# Reading a nanobody interface with a RelE/ParE toxin

The target is a type II toxin-antitoxin system RelE/ParE family toxin from Aneurinibacillus aneurinilyticus: MPVAVQWDNKAIKDRDALISDKKLTEQQINDAAADVWNWANQQPYDPGRKPHKLKGKLEGYIGFHINGPYVFILLQESTTITIVRVGDYH

The starting binder is a nanobody: QVQLVESGGGLVQAGASLRLSCAASGSVASVDIFRAGWYRQAPGKQRELVAAITWDTGGTNYADSVKGRFTISRDRAKNMVYLQMNSLKPEDTAVYYCNFLYTRGKLISGSWGQGTQVTVSS

Predicted starting complex, target first:
Amino acid sequence: MPVAVQWDNKAIKDRDALISDKKLTEQQINDAAADVWNWANQQPYDPGRKPHKLKGKLEGYIGFHINGPYVFILLQESTTITIVRVGDYH
Amino acid sequence: QVQLVESGGGLVQAGASLRLSCAASGSVASVDIFRAGWYRQAPGKQRELVAAITWDTGGTNYADSVKGRFTISRDRAKNMVYLQMNSLKPEDTAVYYCNFLYTRGKLISGSWGQGTQVTVSS
Repeated sequence: MPVAVQWDNKAIKDRDALISDKKLTEQQINDAAADVWNWANQQPYDPGRKPHKLKGKLEGYIGFHINGPYVFILLQESTTITIVRVGDYH
Repeated sequence: QVQLVESGGGLVQAGASLRLSCAASGSVASVDIFRAGWYRQAPGKQRELVAAITWDTGGTNYADSVKGRFTISRDRAKNMVYLQMNSLKPEDTAVYYCNFLYTRGKLISGSWGQGTQVTVSS
């Protein structure tokens, strides 16, 4: 079964705010979201996404680069990846 | 589920052209396609991106090895994506796969075709 990928409502709000503020384009978001699906399903993705486990306050989550300082914050469960936040988490 | 069927592969000599087609069918009316692309896999190598197109805007992205030779395009009304391959080289020999990415509500999903063989002889 393919791994499901989904947006959390908070991430949708984050995404829409970043697009409205011209910090990210719709294309940049869509390209990165496509790569979440590819990565989750063991398909080729841009190695610049650099999926990696986060530490500290965000321990248990995965960082996944979009463009510049912006990342998706992902929650990985057994059959589901959720995009829980979008932003600059440096 | 969205099903994909590639066509247009074949055996050609170096310098020739081929045009690949990929048709999406099935549940296409119930999803929002946002990206389509072509990947290829040569024997003993990992599958690699060749070209991608953003569904709504038509913005394109190409692997460096195919820039200037290959052109991706789409027909949104027919749910089709195409790859025009010009000036083919033996190193372009691979199975070519199309990929569609789409959403339904908050879900992101993808489909792959079965692949079409392209063989370029010297």

The site spans target strand residues A4 to W7 and I83, helical residues N9, I12 and a stretch from E26 to N38, and loop residues Q43 and P44. The binder's CDR3 loop pairs with the strand, its CDR1 and CDR2 loops face the helical stretch, and its framework reaches the target loop. Numbering is sequential along each chain, without an antibody scheme.

All structures and binding effects here are computed predictions, not measurements. Each round applies swaps to the binder and compares the result with the best design so far.

## The CDR loops along the strand and helix

Round 1. What do N99Q, L107D, I108M and G110Y do together in CDR3?

Prediction: The design is predicted to bind far worse and is dropped. No reliable pose emerges. Originally, I108 forms a backbone hydrogen bond with target V5 and nestles against V5, W7 and W37, while the other swapped residues only graze the target. No single swap can be blamed.

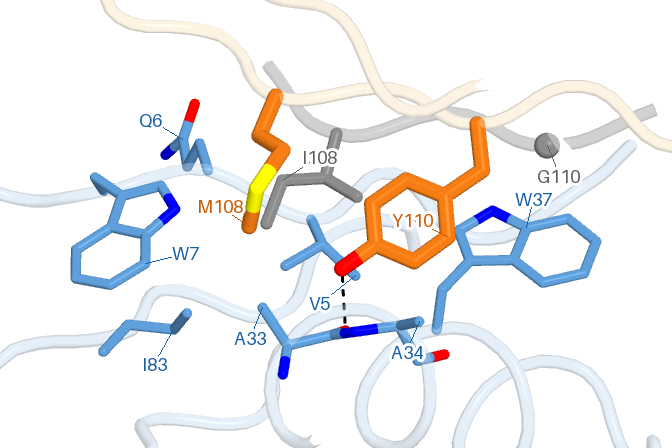
I108M and G110Y near target V5, W7 and W37, with old side chains gray, new ones orange and target residues blue. Throughout, dashed lines are the polar contacts of just the one model drawn; the text counts only contacts that most of the models share.

Round 2. How do A29S in CDR1, T54N in CDR2 and R104E in CDR3 fare?

Prediction: The modelled interface improves, and all three swaps carry forward. T54 only skims target Q27 and D31, whereas N54 rests against Q27. Positions 29 and 104 make no lasting contact before or after. The closer fit at 54 may help, but it is not tested alone.

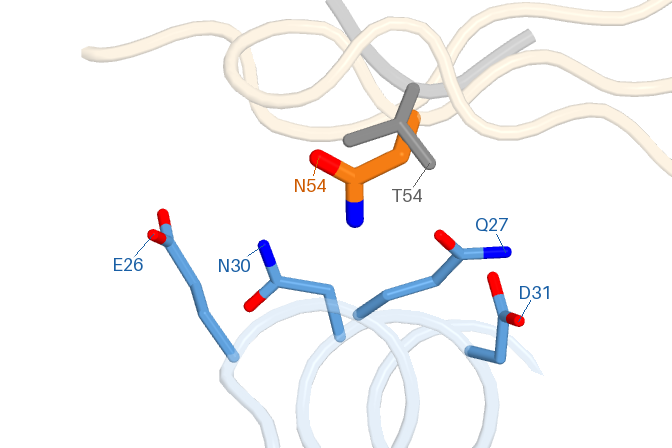
T54N beside target E26, Q27, N30 and D31.

Round 3. What follows from F34R in CDR1, N54Q, K106Q and I108W?

Prediction: The set is predicted to be strongly deleterious and is discarded. The complex cannot be placed with confidence. Beforehand, F34 lies against target N30 and A34, and K106 touches W7 and I12 while hydrogen bonding to N9 and the W7 backbone. Disturbing these alongside N54 and I108 leaves the cause unresolved.

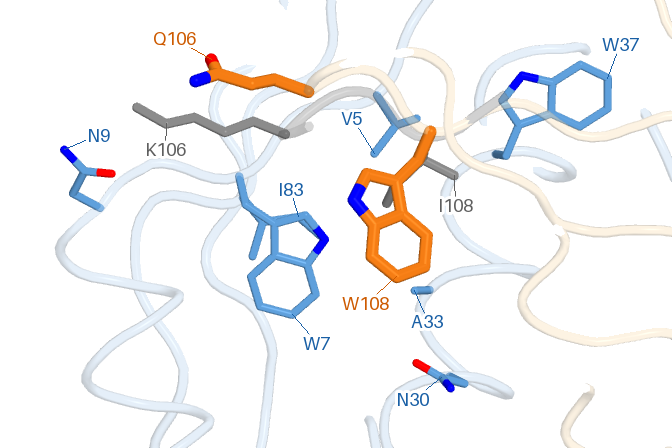
I108W and K106Q near target V5, W7, N9 and W37.

Round 4. What about I108M alone?

Prediction: This design is predicted to bind far worse, so I108 stays. Methionine keeps the backbone bond to target V5 and contact with V5 and W7, but trades W37 for A33. Isoleucine's branched shape probably fits between strand and helix in a way that hydrophobicity alone cannot supply.

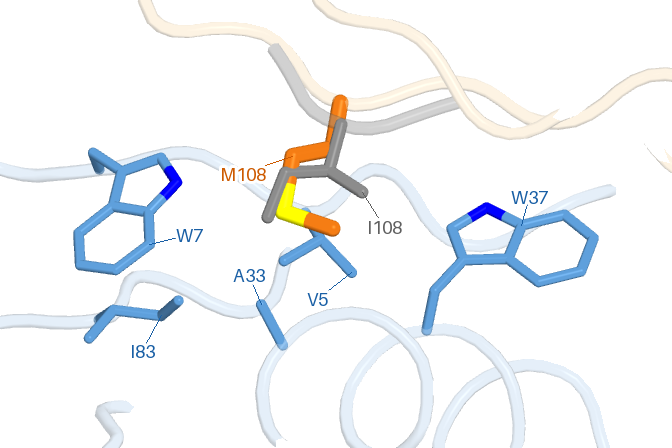
I108M among target V5, W7, A33 and W37.

Round 5. Binder D56 sits near target E26, so what does D56N do?

Prediction: The swap is predicted to be neutral and is not kept. Asparagine replaces a like-charge pairing with a hydrogen bond and close contact to E26. That looks favorable, but water may already screen the repulsion, leaving little to gain.

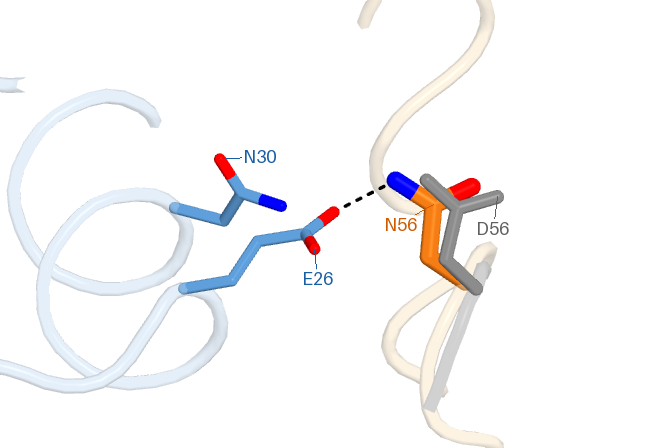
D56N beside target E26 and N30.

Round 6. Does K106R matter in CDR3?

Prediction: Predicted binding is about the same, and K106 remains. Arginine preserves the backbone pairing with target W7 and contact with W7 and I12. It adds a hydrogen bond to the W7 backbone but loses the one to N9, and binder T57 loses its bond to Q27. These changes may offset one another.

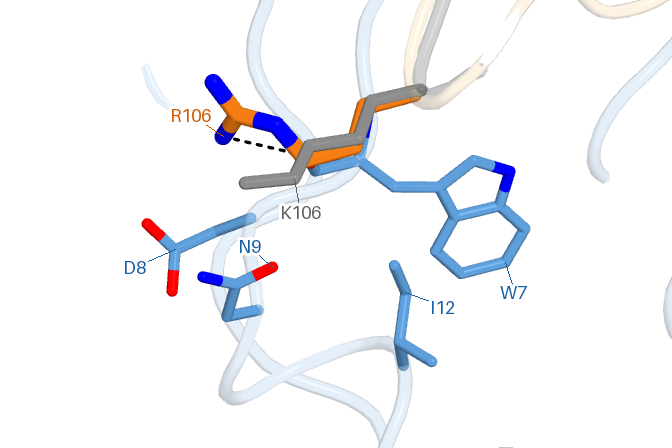
K106R near target W7, N9 and I12.

Round 7. How does the binder respond to N54R, I108L and S109A?

Prediction: The modelled interface deteriorates sharply, and the swaps are dropped. There is no dependable pose to inspect. S109 had only brushed target W37, and N54 had rested against Q27. Round 4 makes the loss of I108 a suspect, although leucine is not tested alone.

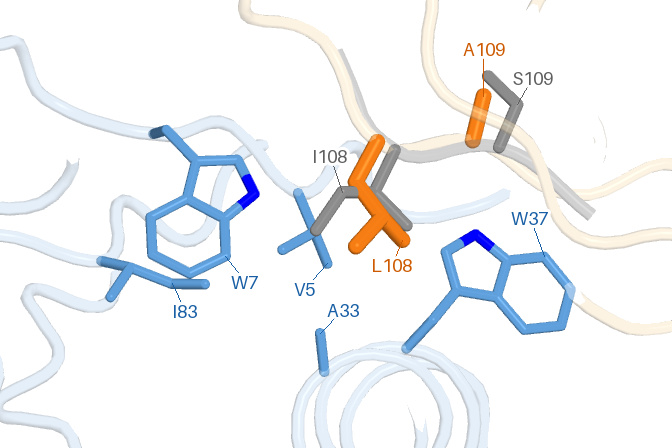
I108L and S109A near target V5, W7 and W37.

Round 8. What happens with R35T in CDR1 plus L101V and G110N in CDR3?

Prediction: This variant is predicted to bind much worse and is set aside. Threonine gives up the salt bridge from R35 to target D31 and most contact with A34. Valine keeps A34 but no longer reaches W37, which N110 now meets. Binder T57 also loses its bond to Q27, and K106 its side-chain contact with W7. The shorter side chains at 35 and 101 plausibly both cost something.

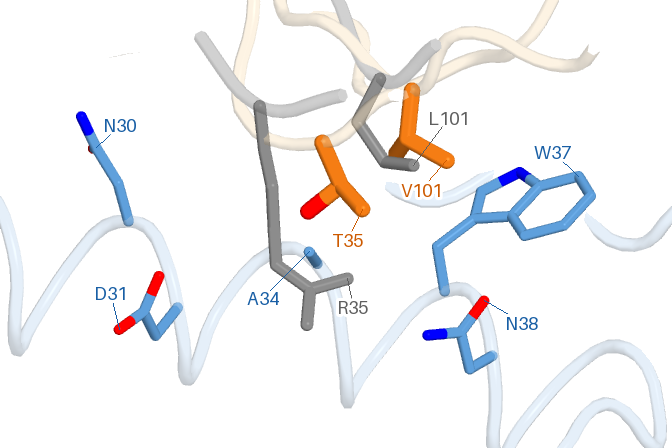
R35T and L101V near target D31, A34 and W37.

Round 9. And N99I, I108V, S109F and G110N?

Prediction: The combination is predicted to be highly deleterious and is not retained. Its pose is too uncertain to read. Positions 99, 109 and 110 grow larger where they had only skimmed target N38 or W37, while 108 shrinks. Crowding or a gap could be responsible.

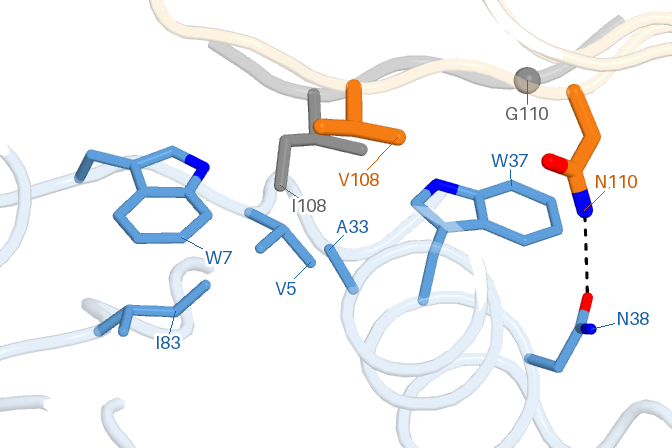
I108V and G110N near target V5, W7, W37 and N38.

## The helix face and its CDR2 edge

Round 10. What does L101F change?

Prediction: The design is predicted to bind better and becomes the best so far. Phenylalanine keeps leucine's contacts with target A34 and W37 and also reaches N38. Its larger nonpolar surface probably covers this patch more fully. The gain comes despite binder Y39, T57 and W112 losing contacts with target P44, Q27 and Q43, respectively.

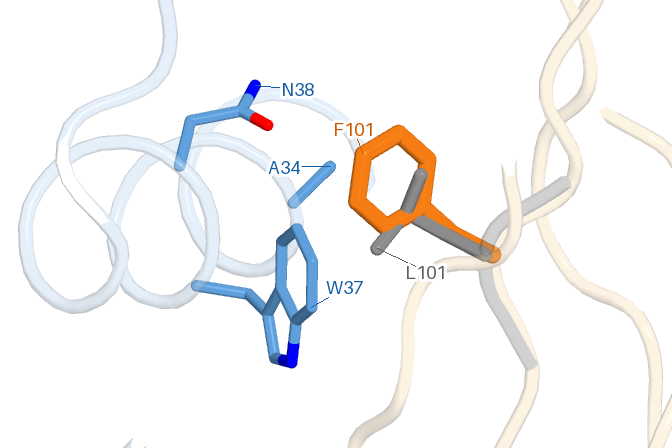
L101F beside target A34, W37 and N38.

Round 11. How does F101Q compare?

Prediction: The modelled interface deteriorates, so F101 stays. Glutamine hydrogen bonds to target N38 and the A34 backbone, and binder W112 regains Q43, but position 101 loses W37. Polar bonds apparently do not repay the lost nonpolar contact.

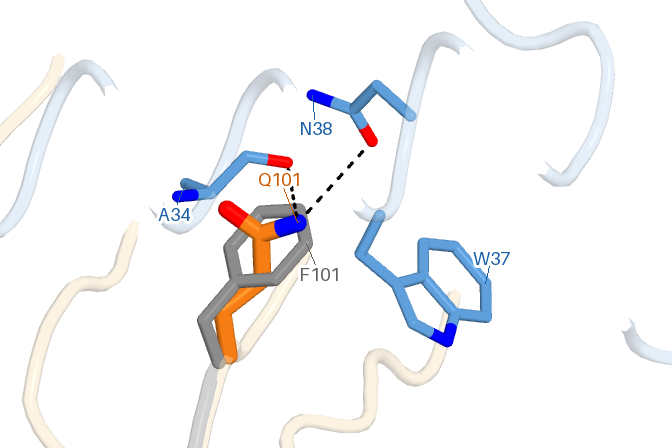
F101Q beside target A34, W37 and N38.

Round 12. What comes of D56I and G59R in CDR2 with S109N in CDR3?

Prediction: The trio is predicted to be deleterious and is dropped. I56 removes the like charge near target E26 but finds no stable partner. R59 leans on Q27, N109 hydrogen bonds to W37, and binder W112 regains Q43. These contacts do not explain the decline.

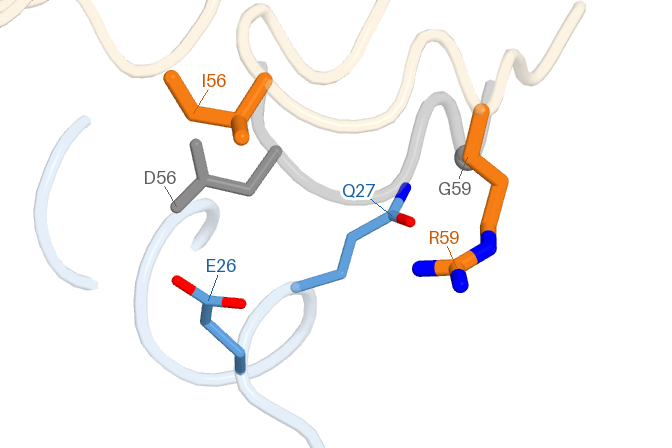
G59R and D56I near target E26 and Q27.

Round 13. What does K106R do with F101 in place?

Prediction: It is predicted to be neutral and is not adopted. Arginine keeps the backbone pairing with target W7, adds hydrogen bonds to that backbone and to N9, and shifts from I12 toward N9. Either long, positive side chain seems to serve.

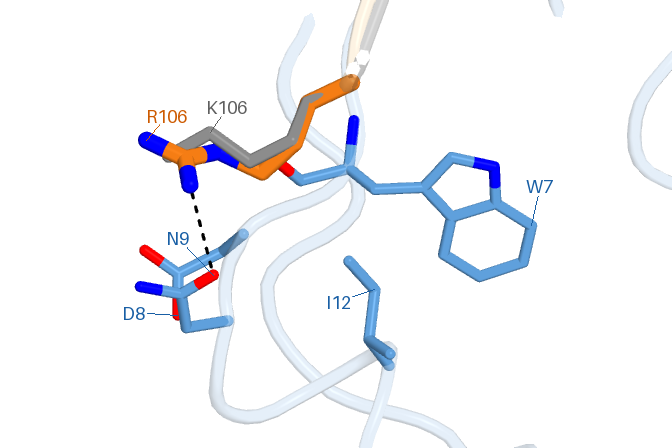
K106R near target W7, N9 and I12.

Round 14. Does T60E in CDR2 make a difference?

Prediction: The modelled interface is about as good as before, and T60 remains. Both residues only graze target Q27, so the added charge probably has little to act on. Binder W112 regains Q43 without evident benefit.

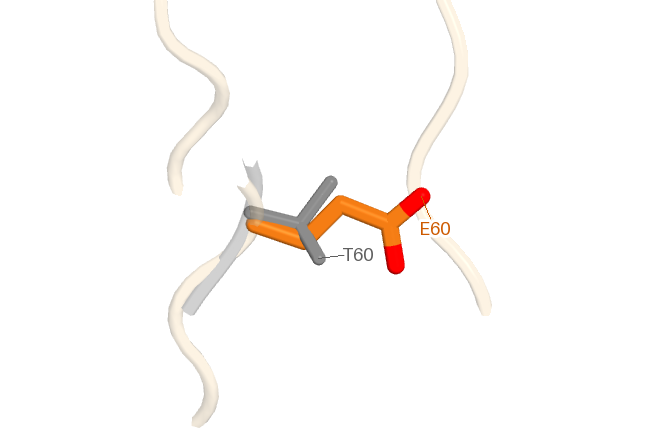
T60E, with no target residue close enough to be drawn.

Round 15. What about N54D, D56N and T57S in CDR2 with G105R in CDR3?

Prediction: The binder is predicted to bind better, and all four swaps carry forward. D54 stays against target Q27 and gains a hydrogen bond to N30, despite bringing a like charge near E26. N56 exchanges its repulsion with E26 for a hydrogen bond. S57 is marginal, and R105 makes no lasting contact. Since D56N alone was neutral, the benefit probably requires its companions.

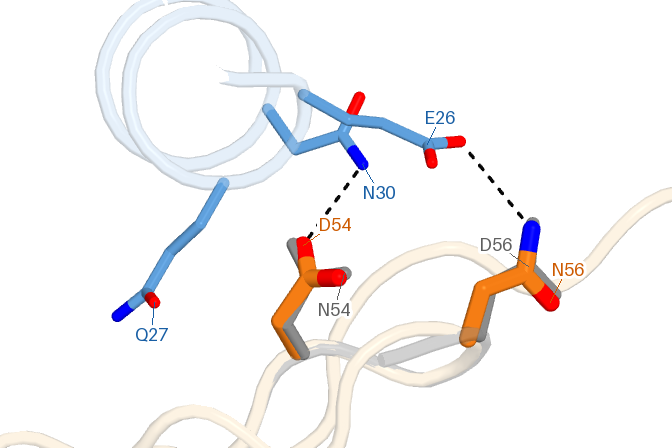
N54D and D56N near target E26, Q27 and N30.

## The helix and strand contacts together

Round 16. How does F101M fare?

Prediction: The swap is predicted to be neutral, and F101 is retained. In this background, both side chains contact target A34 and W37. A long nonpolar side chain therefore seems sufficient without an aromatic ring.

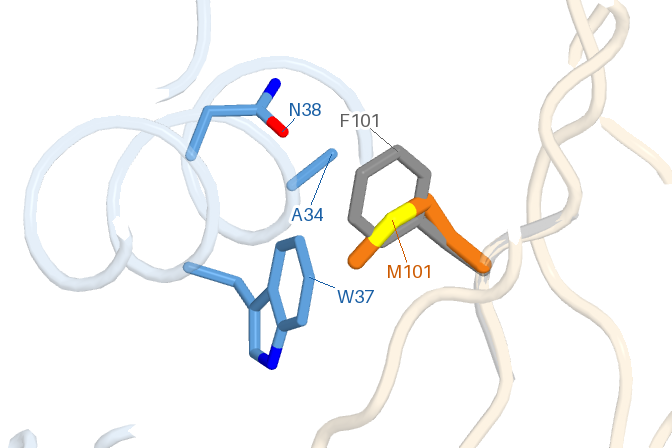
F101M beside target A34, W37 and N38.

Round 17. What do D54N, F101M, K106R and L107K do together?

Prediction: The design is predicted to bind worse and is discarded. N54 sheds the like charge near target E26 but loses the bond to N30, and binder N61 loses its bond to D31. M101 keeps A34 and W37, R106 trades the N9 bond for one to the W7 backbone, and K107, like leucine, only skims the strand. The lost bonds may contribute.

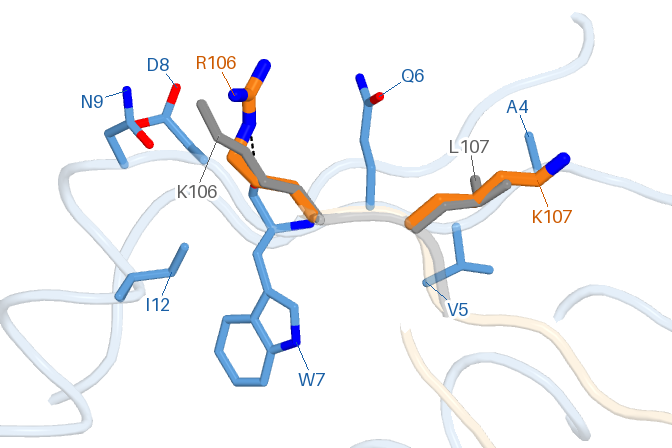
K106R and L107K along target V5, Q6, W7 and N9.

Round 18. What if D54N, F101M and K106R are made with L107 left in place?

Prediction: The modelled interface deteriorates, and these swaps are dropped too. M101 keeps its contacts, while R106 loses the bond to target N9. Because F101M and K106R were each neutral alone, D54N is the likeliest cause, though a combined effect is possible. N54 still bonds to N30 here, so that bond alone cannot explain a preference for aspartate.

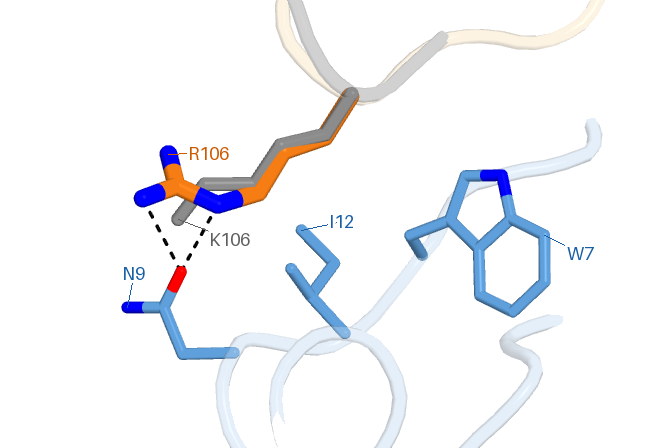
K106R near target W7, N9 and I12.

## What this target wants

The best design overall comes from round 15 and carries A29S, T54D, D56N, T57S, L101F, R104E and G105R. It is predicted to bind far better than the start, with a confidently modelled interface.

Its sequence is: QVQLVESGGGLVQAGASLRLSCAASGSVSSVDIFRAGWYRQAPGKQRELVAAIDWNSGGTNYADSVKGRFTISRDRAKNMVYLQMNSLKPEDTAVYYCNFFYTERKLISGSWGQGTQVTVSS

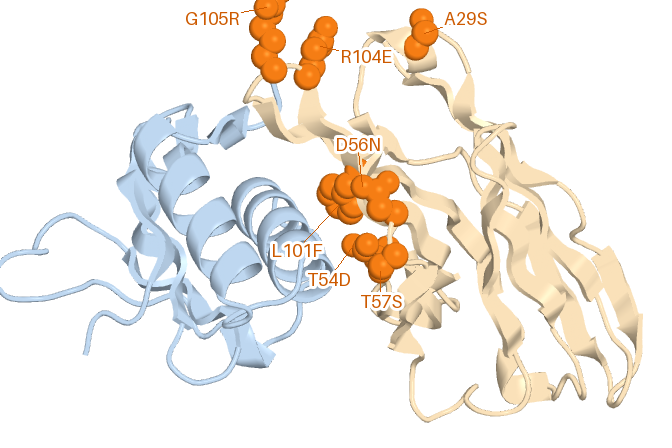
The whole final complex, with the target pale blue, the binder pale orange and side chains that differ from the start as orange spheres.

The predictions favor CDR3 backbone pairing with target V5 and W7, with isoleucine at binder position 108 reaching W37. Position 101 suits a large nonpolar side chain, phenylalanine or methionine, over target A34 and W37. Position 106 accepts lysine or arginine.

Along the helix, the favored design keeps binder F34 against target N30 and A34, and the salt bridge from binder R35 to target D31, although neither is tested alone. Binder D54, N56 and N61 hydrogen bond to target N30, E26 and D31, with D54 and N56 favored as part of a group. Framework R47 and W112 meet target P44 and Q43.

The predictions argue against replacing I108, making 101 polar, or shortening 35 and 101 together. An extra hydrogen bond or a removed like charge does not by itself promise better modelled binding.